User: A tryptophan on a strand, next to an aspartate, marks this site on a cupin domain-containing protein from Actinomycetes. The binder is an antibody Fv.

Target: MPDLYESDALTPKQAWDGVSVRLLSGQRMTMAIAELGPNVRVPRHRHDNEQIGTVIQGSARFVTDTESCELHAGGTYRLPGGIPHEVTAGTEGAVIVECFSPPRDDWDSLPEAPSGSLRWPTRPDWR

Starting Fv: VH: EVQLQQSGPDLVKPGASVKISCKTSGYTSTYINYHWVKQSHGKSLEWIGGINSANGETSYNQKFKDKATMTVDKSSSTGYMELRSLTSEDSAVYYCTRVQPPGGDSGFSDYWGQGTLVTVSS VL: DIQMTQTTSSLSASLGDRVTITCSASQGIKEYVNWYQQKPDGTVKLLIYYSDFLQSGVPSRFSGSGSGTDYSLTISNLEPEDIATYYCQQTYNGPPTFGGGTKLEIK

Backbone model:
């Protein structure tokens, strides 16, 4: 049975200090919409899940053992499973859509984050 | 910088209760995952339990489930742990810690309070 | 519960030495090991998390390693402020558990 949701119907959860995620998990992957506050740092860590994503709004610096890159809206990344990585949001914060495979089972028990509207880029008024 | 300030030492009688506070400051987030740890004199550290300030959800070490009660007050950024029915075996230093990531058991205590000495004497 | 064993309860070393403190788990813990330093005054702080990640603000002379059941903390150049008791902690499964501690003293 498919599940169809507006993003605001997904409950935000706290993944790290200053990081909230809205999750949609299937049998083979988890999709997350992550919001990072201004200058928020995700400490260097690793997980078995392969992680692929894109920055939707704002910016974030991704650091691995071999690369460091600041990604802005439209920037994309792939982090193979087991690769240590660290992420620091820019001064305006960041909104990121990312997927994990296999699913992030460790996130099933995340505590609820404070309610609020999802920060999402507004579409320019053009025709 | 995050700081955790615990209430001062307590001298209490057997059978009484004590409530230890842990006030946090320097947080940029409104939600904190507190853990509490016991250290008896000359012994190792024991995990008592954890509480998430966002939803009040608790997890207790079975050894302490009937001894300790953890609560939070979001408005004051303060966590609490009450120890009841005190005996001499409860005499210890008690620490509060902040844990990251806030969910699950696979975290690490990146900030520690200064510890609270509880002494139970007849 | 997973038992964490620090076989050496006390260790003496000279300033400038390379010191290694070990910790063994009763089962594989997939590098979910943290290391803490407790100073003589009772102050505790995190040194290493997830086996080999250095906590921000901790001197680079501290490092961690290990896999499976066997883990270690290394101090590459012992300094006077490193007088402390060092504890490992597993957070892989069940209640988090600590090793018995290794007290480090300077000769």
């Amino acid at each position: 049975m498919p599940d169809l949701y507006e993003s605001d119907a997904l409950t935000p959860k706290q993944a790290w200090d200053g990081v909230s995620v809205r999750l949609l998990s299937g049998q083979r992957m988890t999709m997350a919409i992550a919001e990072l506050g201004p200058n928020v740092r995700v400490p260097r860590h690793r997980h078995d899940n392969e992680q692929i994503g894109t920055v939707i709004q704002g910016s974030a610096r991704f650091v691995t053992d071999t690369e460091s890159c600041e990604l802005h809206a439209g920037g994309t990344y792939r982090l193979p499973g087991g690769i240590p990585h660290e992420v620091t949001a820019g001064t305006e914060g960041a909104v990121i859509v990312e997927c994990f495979s296999p699913p992030r089972d460790d996130w099933d028990s995340l505590p609820e984050a404070p309610s609020g509207s999802l920060r999402w880029p507004t579409r320019p008024d053009w025709r | 910088e995050v700081q955790l300030q615990q209430s001062g030492p307590d001298l209490v009688k057997p059978g009484a209760s004590v409530k230890i506070s842990c006030k946090t400051s320097g947080y940029t987030s409104t939600y904190i995952n507190y853990h509490w740890v016991k250290q008896s004199h000359g012994k190792s550290l024991e995990w008592i339990g954890g509480i998430n300030s966002a939803n009040g959800e608790t997890s207790y070490n079975q050894k302490f489930k009937d001894k300790a009660t953890m609560t939070v007050d979001k408005s004051s950024s303060t966590g609490y742990m009450e120890l009841r029915s005190l005996t001499s075996e409860d005499s210890a230093v008690y620490y509060c810690t902040r844990v990251q990531p806030p969910g699950g058991d696979s975290g690490f205590s990146d900030y520690w309070g200064q510890g609270t000495l509880v002494t139970v004497s007849s | 519960d997973i038992q964490m064993t620090q076989t050496t309860s006390s260790l003496s070393a000279s300033l400038g030495d390379r010191v290694t403190i070990t910790c063994s788990a009763s089962q594989g813990i997939k590098e979910y090991v943290n290391w803490y330093q407790q100073k003589p005054d009772g102050t505790v702080k995190l040194l290493i998390y997830y086996s080999d990640f250095l906590q921000s603000g901790v001197p680079s002379r501290f490092s961690g390693s290990g896999s499976g059941t066997d883990y270690s903390l290394t101090i590459s150049n012992l300094e006077p402020e490193d007088i402390a008791t060092y504890y490992c902690q597993q957070t892989y499964n069940g209640p988090p558990t600590f090793g018995g501690g290794t007290k480090l003293e300077i000769k």

How do they meet?

Reply: These structures and binding effects are informed guesses from computation, not measurements. Numbering is sequential along the heavy chain (HC) and light chain (LC); residues with neither label are the target's. HC loops cover Gln14 to Asp17, including Trp16, and Pro111 to Pro114, while the LC faces Arg44 to Arg46.

User: Would HC Gly103 to Leu with LC Phe53 to His disrupt binding?

Reply: Yes, severely, by prediction. HC Gly103 in CDR-H3 grazes Ser109 to Pro111, and LC Phe53 in CDR-L2 rests against Arg44, His45, Arg46 and Pro84. The mutant has no reliable pose, so either added bulk or a more polar ring could be responsible.

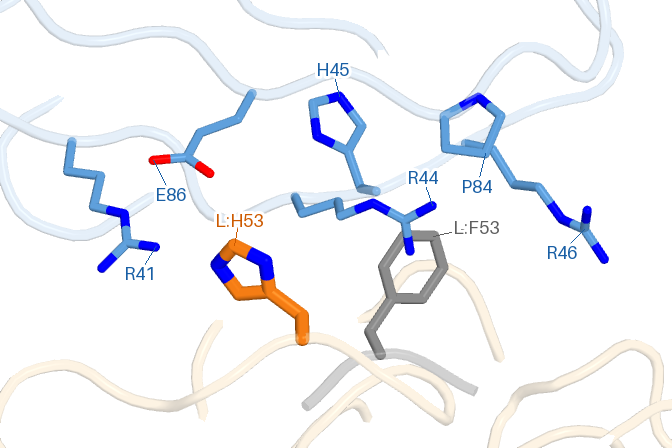
LC Phe53 to His near Arg44, His45 and Arg46, with the old side chain gray, the new one orange and the target blue. The close-ups each come from a single predicted structure, whose polar contacts are dashed; the text follows the consensus of the predictions, so the two can differ.

User: Should HC Pro101 to Val with LC Tyr49 to Trp and LC Phe53 to His be avoided?

Reply: Yes, predicted binding drops sharply. HC Pro101 lies against Trp16, and the framework residue LC Tyr49 hydrogen-bonds to the Arg44 backbone. Tryptophan lacks tyrosine's hydroxyl, but without a dependable pose the cause stays open.

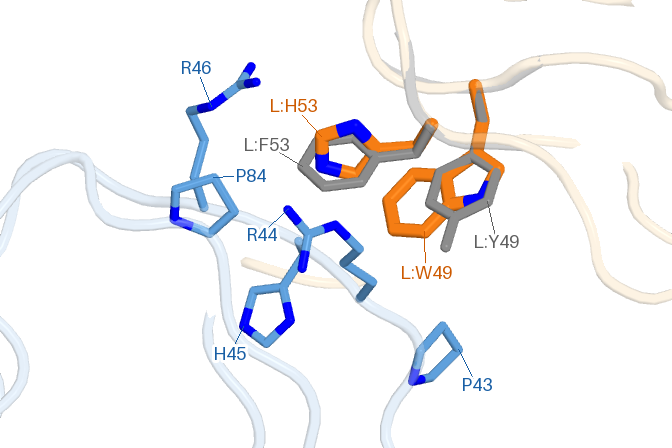
LC Tyr49 to Trp and LC Phe53 to His, overlaid on the earlier pose near Pro43 to Arg46.

User: Is the mutant with HC Glu57 to Lys, HC Pro102 to Gly and LC Glu31 to Asp worse than the starting design?

Reply: No, it is predicted to be better and becomes the current lead. HC Glu57 in CDR-H2 has no steady contact, whereas lysine forms a salt bridge with Glu112. HC Gly102 trades proline's packing around Trp16 for a backbone hydrogen bond with Ala15, perhaps because glycine is flexible and has a free NH. LC Asp31 keeps the salt bridge to Arg46. Nearby, HC Asn33 gains a bond to Gln14. The credit cannot be divided.

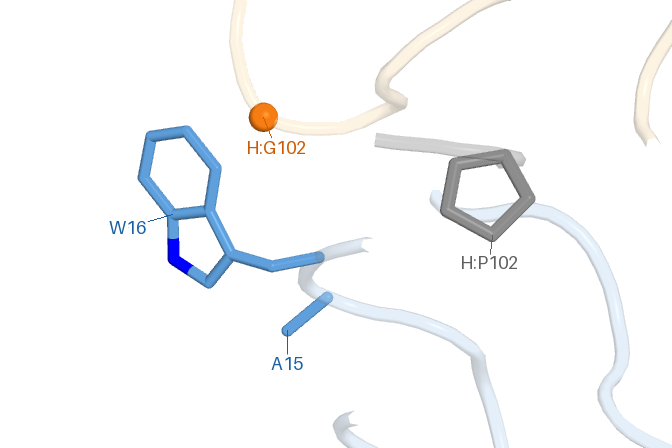
HC Pro102 to Gly beside Ala15 and Trp16, with the old binder overlaid on the new pose.

User: Is the mutant with HC Gln100 to Leu, HC Pro101 to His and HC Gly102 to Tyr predicted to be the better binder?

Reply: No, far worse, with no trustworthy pose. In the current lead, these residues follow Gln14 to Asp17. Leucine cannot reproduce HC Gln100's hydrogen bond to the Asp17 backbone, and the new rings may crowd the loop.

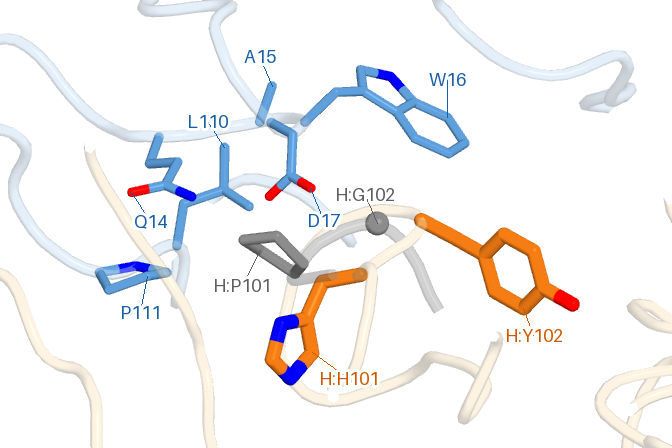
HC Pro101 to His and HC Gly102 to Tyr near Gln14 to Asp17 and Pro111.

User: Would HC Tyr27 to Arg with HC Gly102 to Phe disrupt binding?

Reply: No, predicted binding looks undisturbed, and the current lead stays. HC Tyr27 in CDR-H1 hydrogen-bonds to Asp17, while arginine only brushes Asn39. HC Phe102 exchanges the Ala15 bond for packing against Trp16 and His45, and HC Lys57 loses its salt bridge. The new packing may offset these losses.

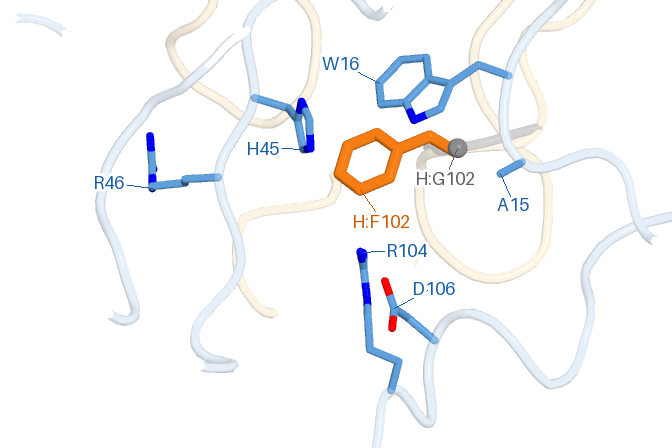
HC Gly102 to Phe near Ala15, Trp16 and His45.

User: Should HC Asn52 to Ile with HC Gly102 to Met be avoided?

Reply: Yes, predicted binding falls steeply. HC Asn52 bonds to the Glu112 backbone, whereas isoleucine just leans on Pro111. Methionine loses the Ala15 bond and hardly reaches Asp106. Contacts with Gln14 and Pro114 also go, and new bonds from HC Gly104 apparently cannot compensate.

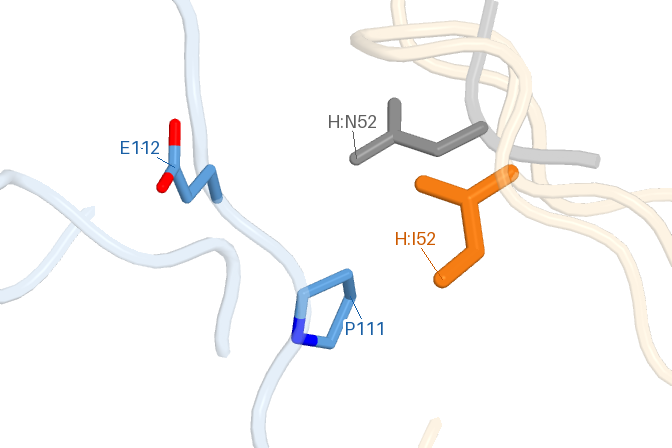
HC Asn52 to Ile beside Pro111 and Glu112.

User: Is the mutant with LC Tyr49 to Phe and LC Phe53 to Tyr worse than the current lead?

Reply: Yes, far worse by prediction, and its pose is uncertain. One mutation removes the hydroxyl that presumably bonds to Arg44; the other adds one to the ring packed against Arg44 to Arg46 and Pro84. Either could matter.

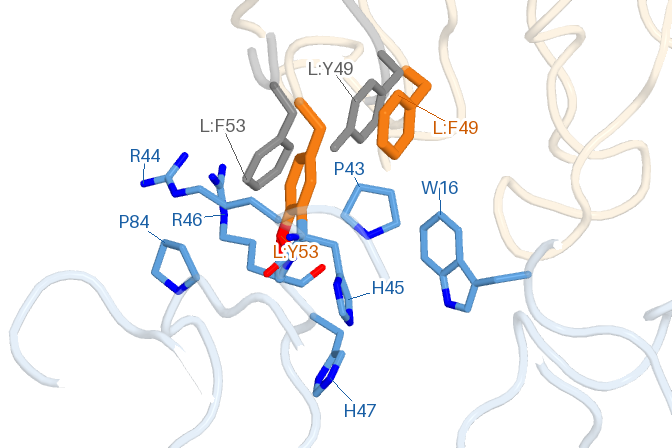
LC Tyr49 to Phe and LC Phe53 to Tyr near Pro43 to Arg46 and Pro84.

User: Is HC Gly104 to Pro with LC Tyr49 to Asn predicted to bind better?

Reply: No, much worse, without a credible pose. HC Gly104 only skims Ser109, but proline would constrain CDR-H3. Asparagine may be too short to replace LC Tyr49 against Pro43 and Arg44.

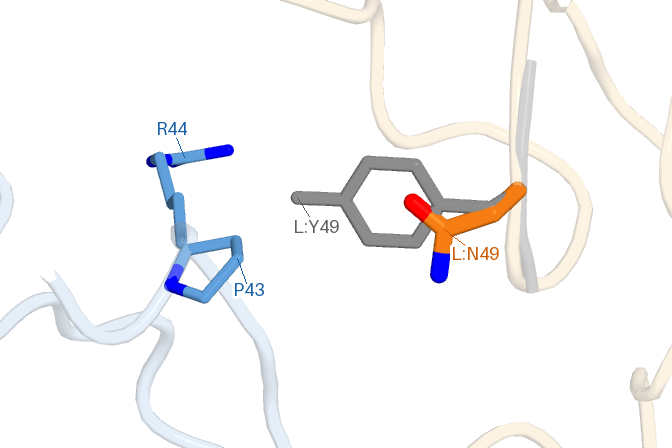
LC Tyr49 to Asn, overlaid on the earlier pose beside Pro43 and Arg44.

User: Would HC Gly102 to His with LC Tyr49 to Asn disrupt binding?

Reply: Yes, a large loss is predicted, again with no settled pose. The bonds to Ala15 and Arg44 are both at stake. Since a phenylalanine ring is tolerated at HC position 102, size alone seems an unlikely explanation.

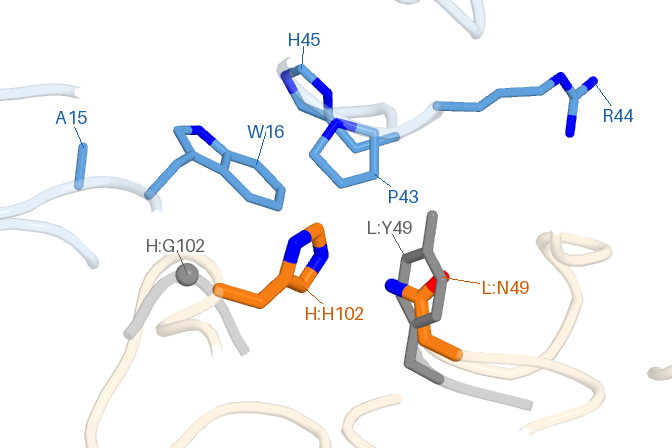
HC Gly102 to His and LC Tyr49 to Asn near Ala15, Trp16, Pro43 and Arg44.

User: Should HC Pro101 to Asn with HC Asp105 to Asn be avoided?

Reply: No, it boosts predicted binding, and both mutations join the current lead. HC Asn101 keeps proline's contact with Pro111 but leaves Gln14 to Trp16. HC position 105 swaps a hydrogen bond to Ser109 for a backbone bond with Asp106, whose charge may favor a neutral neighbor. HC Thr28 and HC Ser29 gain bonds to Asp17 and Gln14 respectively, while HC Asn33 loses its own. The gain may reflect several loops resettling.

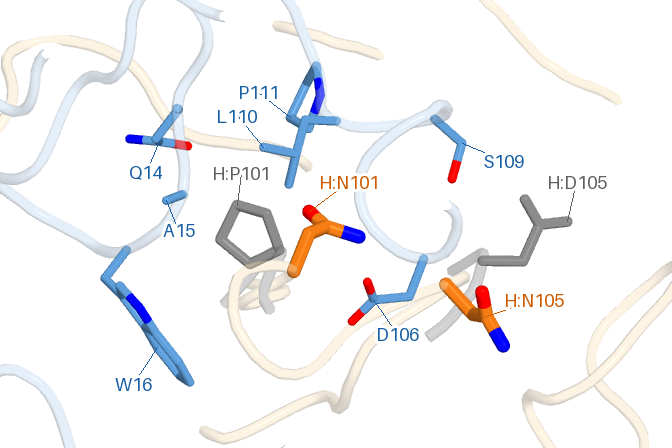
HC Pro101 to Asn and HC Asp105 to Asn near Trp16, Asp106, Ser109 and Pro111.

User: Is the mutant with LC Tyr49 to Asp and LC Phe53 to Tyr worse than the current lead?

Reply: Yes, it is predicted to be far worse, with no convincing pose. Aspartate might seem to suit Arg44, but LC Tyr49 bonds to that residue's backbone, which a short side chain may not reach. The change to LC Phe53's packing ring could also contribute.

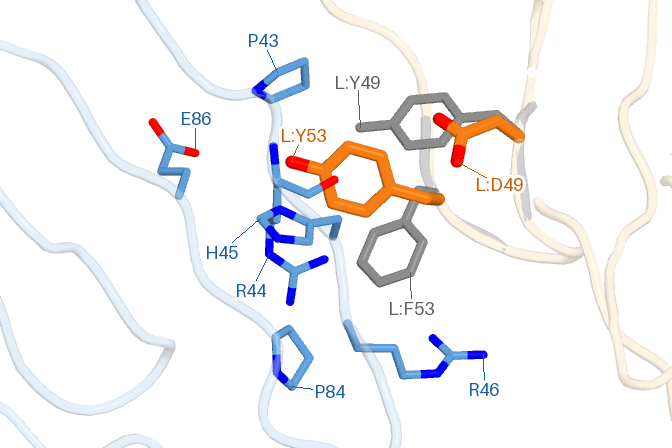
LC Tyr49 to Asp and LC Phe53 to Tyr, overlaid on the earlier pose near Arg44 to Arg46.

User: Is HC Thr28 to Leu with LC Tyr32 to Glu predicted to be the better binder?

Reply: No, predicted worse. Leucine keeps the backbone bond to Asp17 and packs against Asp17 and Val40 instead of Gly18. LC Tyr32 lightly touches Asp106, but glutamate has no steady partner, and HC Asn105 loses its bond to Asp106. Repulsion between the acids is a possible cause.

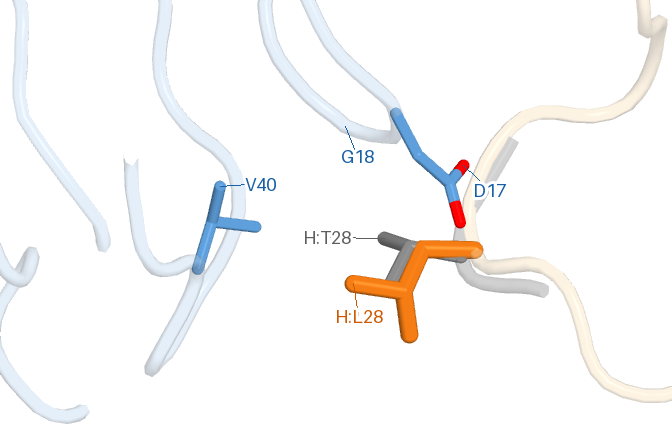
HC Thr28 to Leu near Asp17, Gly18 and Val40.

User: Would HC Tyr31 to Phe with HC Tyr34 to Ile disrupt binding?

Reply: No, it enhances predicted binding and becomes the current lead. HC Phe31 packs against Gln14, Ala113 and Pro114 as tyrosine does, so the hydroxyl seems dispensable. HC position 34 has no steady contact either way. HC Asn33 regains its Gln14 bond while HC Asn55 loses one to Glu112, so the contacts do not clearly explain the gain.

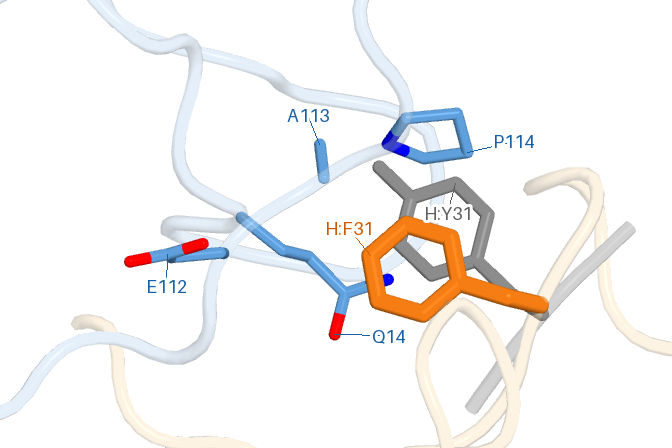
HC Tyr31 to Phe near Gln14, Ala113 and Pro114.

User: Should HC Phe31 to Gly with LC Tyr49 to Val be avoided?

Reply: Yes, predicted binding drops greatly. Glycine makes a backbone bond to Gln14 but gives up the ring's packing, and valine loses the Arg44 bond. HC Thr28 and HC Asn33 lose bonds too, suggesting that both chains hold less firmly.

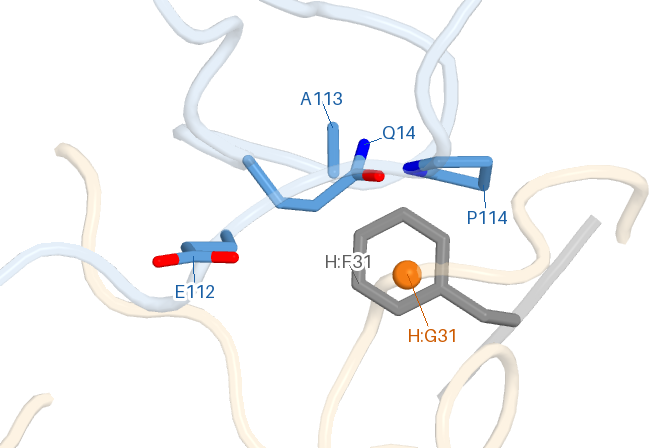
HC Phe31 to Gly near Gln14, Ala113 and Pro114.

User: Is the mutant with HC Ser29 to Thr and LC Tyr49 to Leu worse than the current lead?

Reply: Yes, far worse in the prediction. HC Ser29 hydrogen-bonds with Gln14, Asp17 and Gly18; threonine retains only the bond from its backbone to Asp17, perhaps because its methyl group fits poorly. Leucine has no hydroxyl and loses contact with Arg44.

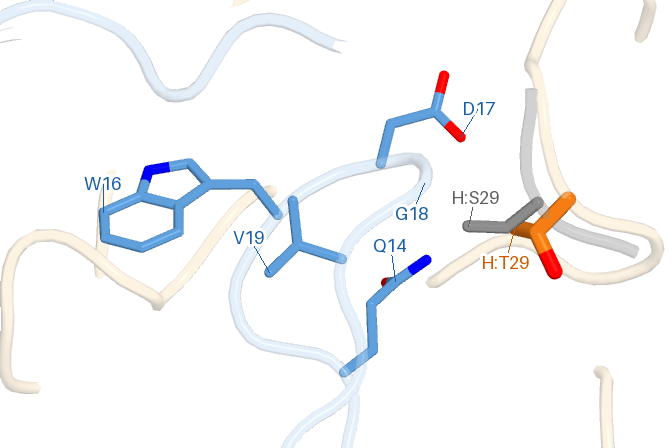
HC Ser29 to Thr near Gln14, Asp17 and Gly18.

User: Is HC Thr28 to Ser with HC Asn33 to Gln and LC Phe53 to Leu predicted to bind better?

Reply: No, predicted comparable, so the current lead stands. Serine keeps the backbone bond to Asp17, and glutamine keeps Pro111 but loses Gln14. Leucine still covers Arg44 and His45, and LC Tyr50 gains a backbone bond to Arg46. LC position 53 may therefore need a nonpolar side chain more than a ring.

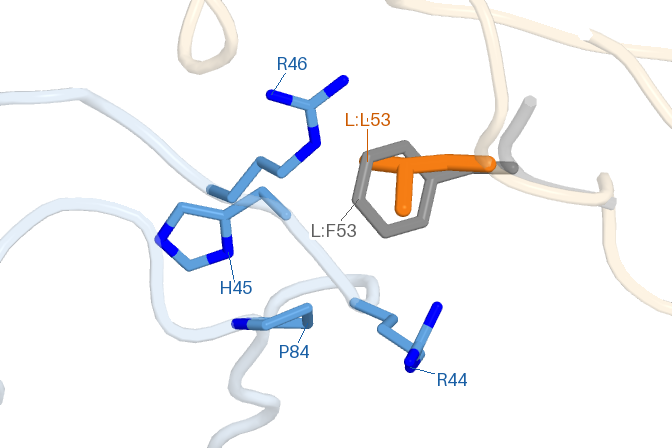
LC Phe53 to Leu near Arg44, His45, Arg46 and Pro84.

User: Would HC Ser29 to Tyr with HC Phe31 to Leu disrupt binding?

Reply: Yes, heavily, by prediction. Tyrosine keeps the backbone bond to Asp17 and leans on Gly18 but loses serine's side-chain bonds, while leucine makes no steady contact. HC Asn33 lets go of Gln14, and HC Asn101 of Pro111. This loop may need both the small hydroxyl and the ring.

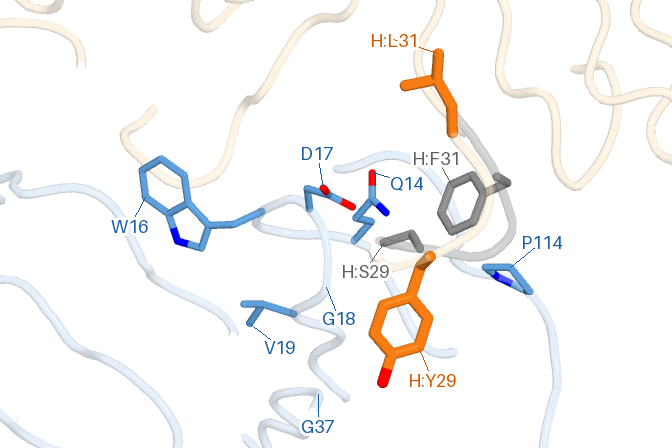
HC Ser29 to Tyr and HC Phe31 to Leu near Gln14, Asp17, Gly18 and Pro114.

User: Which design comes out best, and what does this target want?

Reply: The best carries HC Phe31, HC Ile34, HC Lys57, HC Asn101, HC Gly102, HC Asn105 and LC Asp31. It is predicted to bind far better than the starting design, with a confident interface.

Final Fv: VH: EVQLQQSGPDLVKPGASVKISCKTSGYTSTFINIHWVKQSHGKSLEWIGGINSANGKTSYNQKFKDKATMTVDKSSSTGYMELRSLTSEDSAVYYCTRVQNGGGNSGFSDYWGQGTLVTVSS VL: DIQMTQTTSSLSASLGDRVTITCSASQGIKDYVNWYQQKPDGTVKLLIYYSDFLQSGVPSRFSGSGSGTDYSLTISNLEPEDIATYYCQQTYNGPPTFGGGTKLEIK

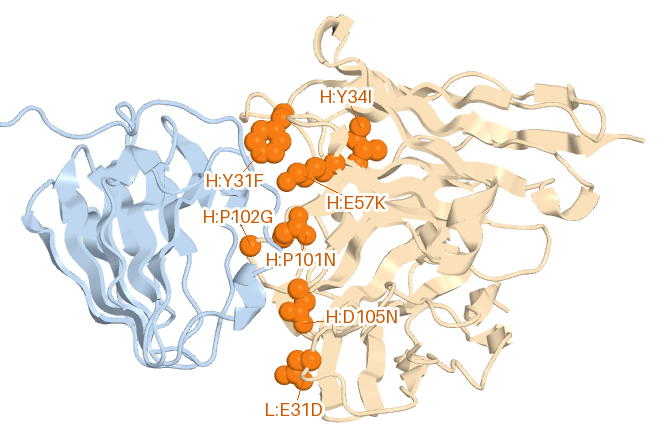
The final complex, with the target pale blue, the binder pale orange and the mutated side chains as orange spheres.

Around Gln14 to Gly18, the predictions favor a small hydroxyl at HC Ser29, an amide at HC Gln100, a positive charge at HC Arg98 for Asp17, and an aromatic HC Phe108 against Trp16. HC Gly102 and HC Asn105 supply backbone bonds to Ala15 and Asp106. Pro111 to Pro114 suit a ring at HC Phe31 and a hydrogen-bonding HC Asn52; the HC Lys57 salt bridge does not persist in the final model.

Along Arg44 to Arg46, they favor LC Tyr49, a nonpolar side chain at LC position 53, and acids at LC Asp31 and LC Asp52. Every mutant replacing LC Tyr49 fares far worse, though none changes it alone. With the same caveat, the predictions argue against enlarging HC Ser29, removing the ring at HC position 31, placing polar rings at LC position 53, and adding an acid near Asp106.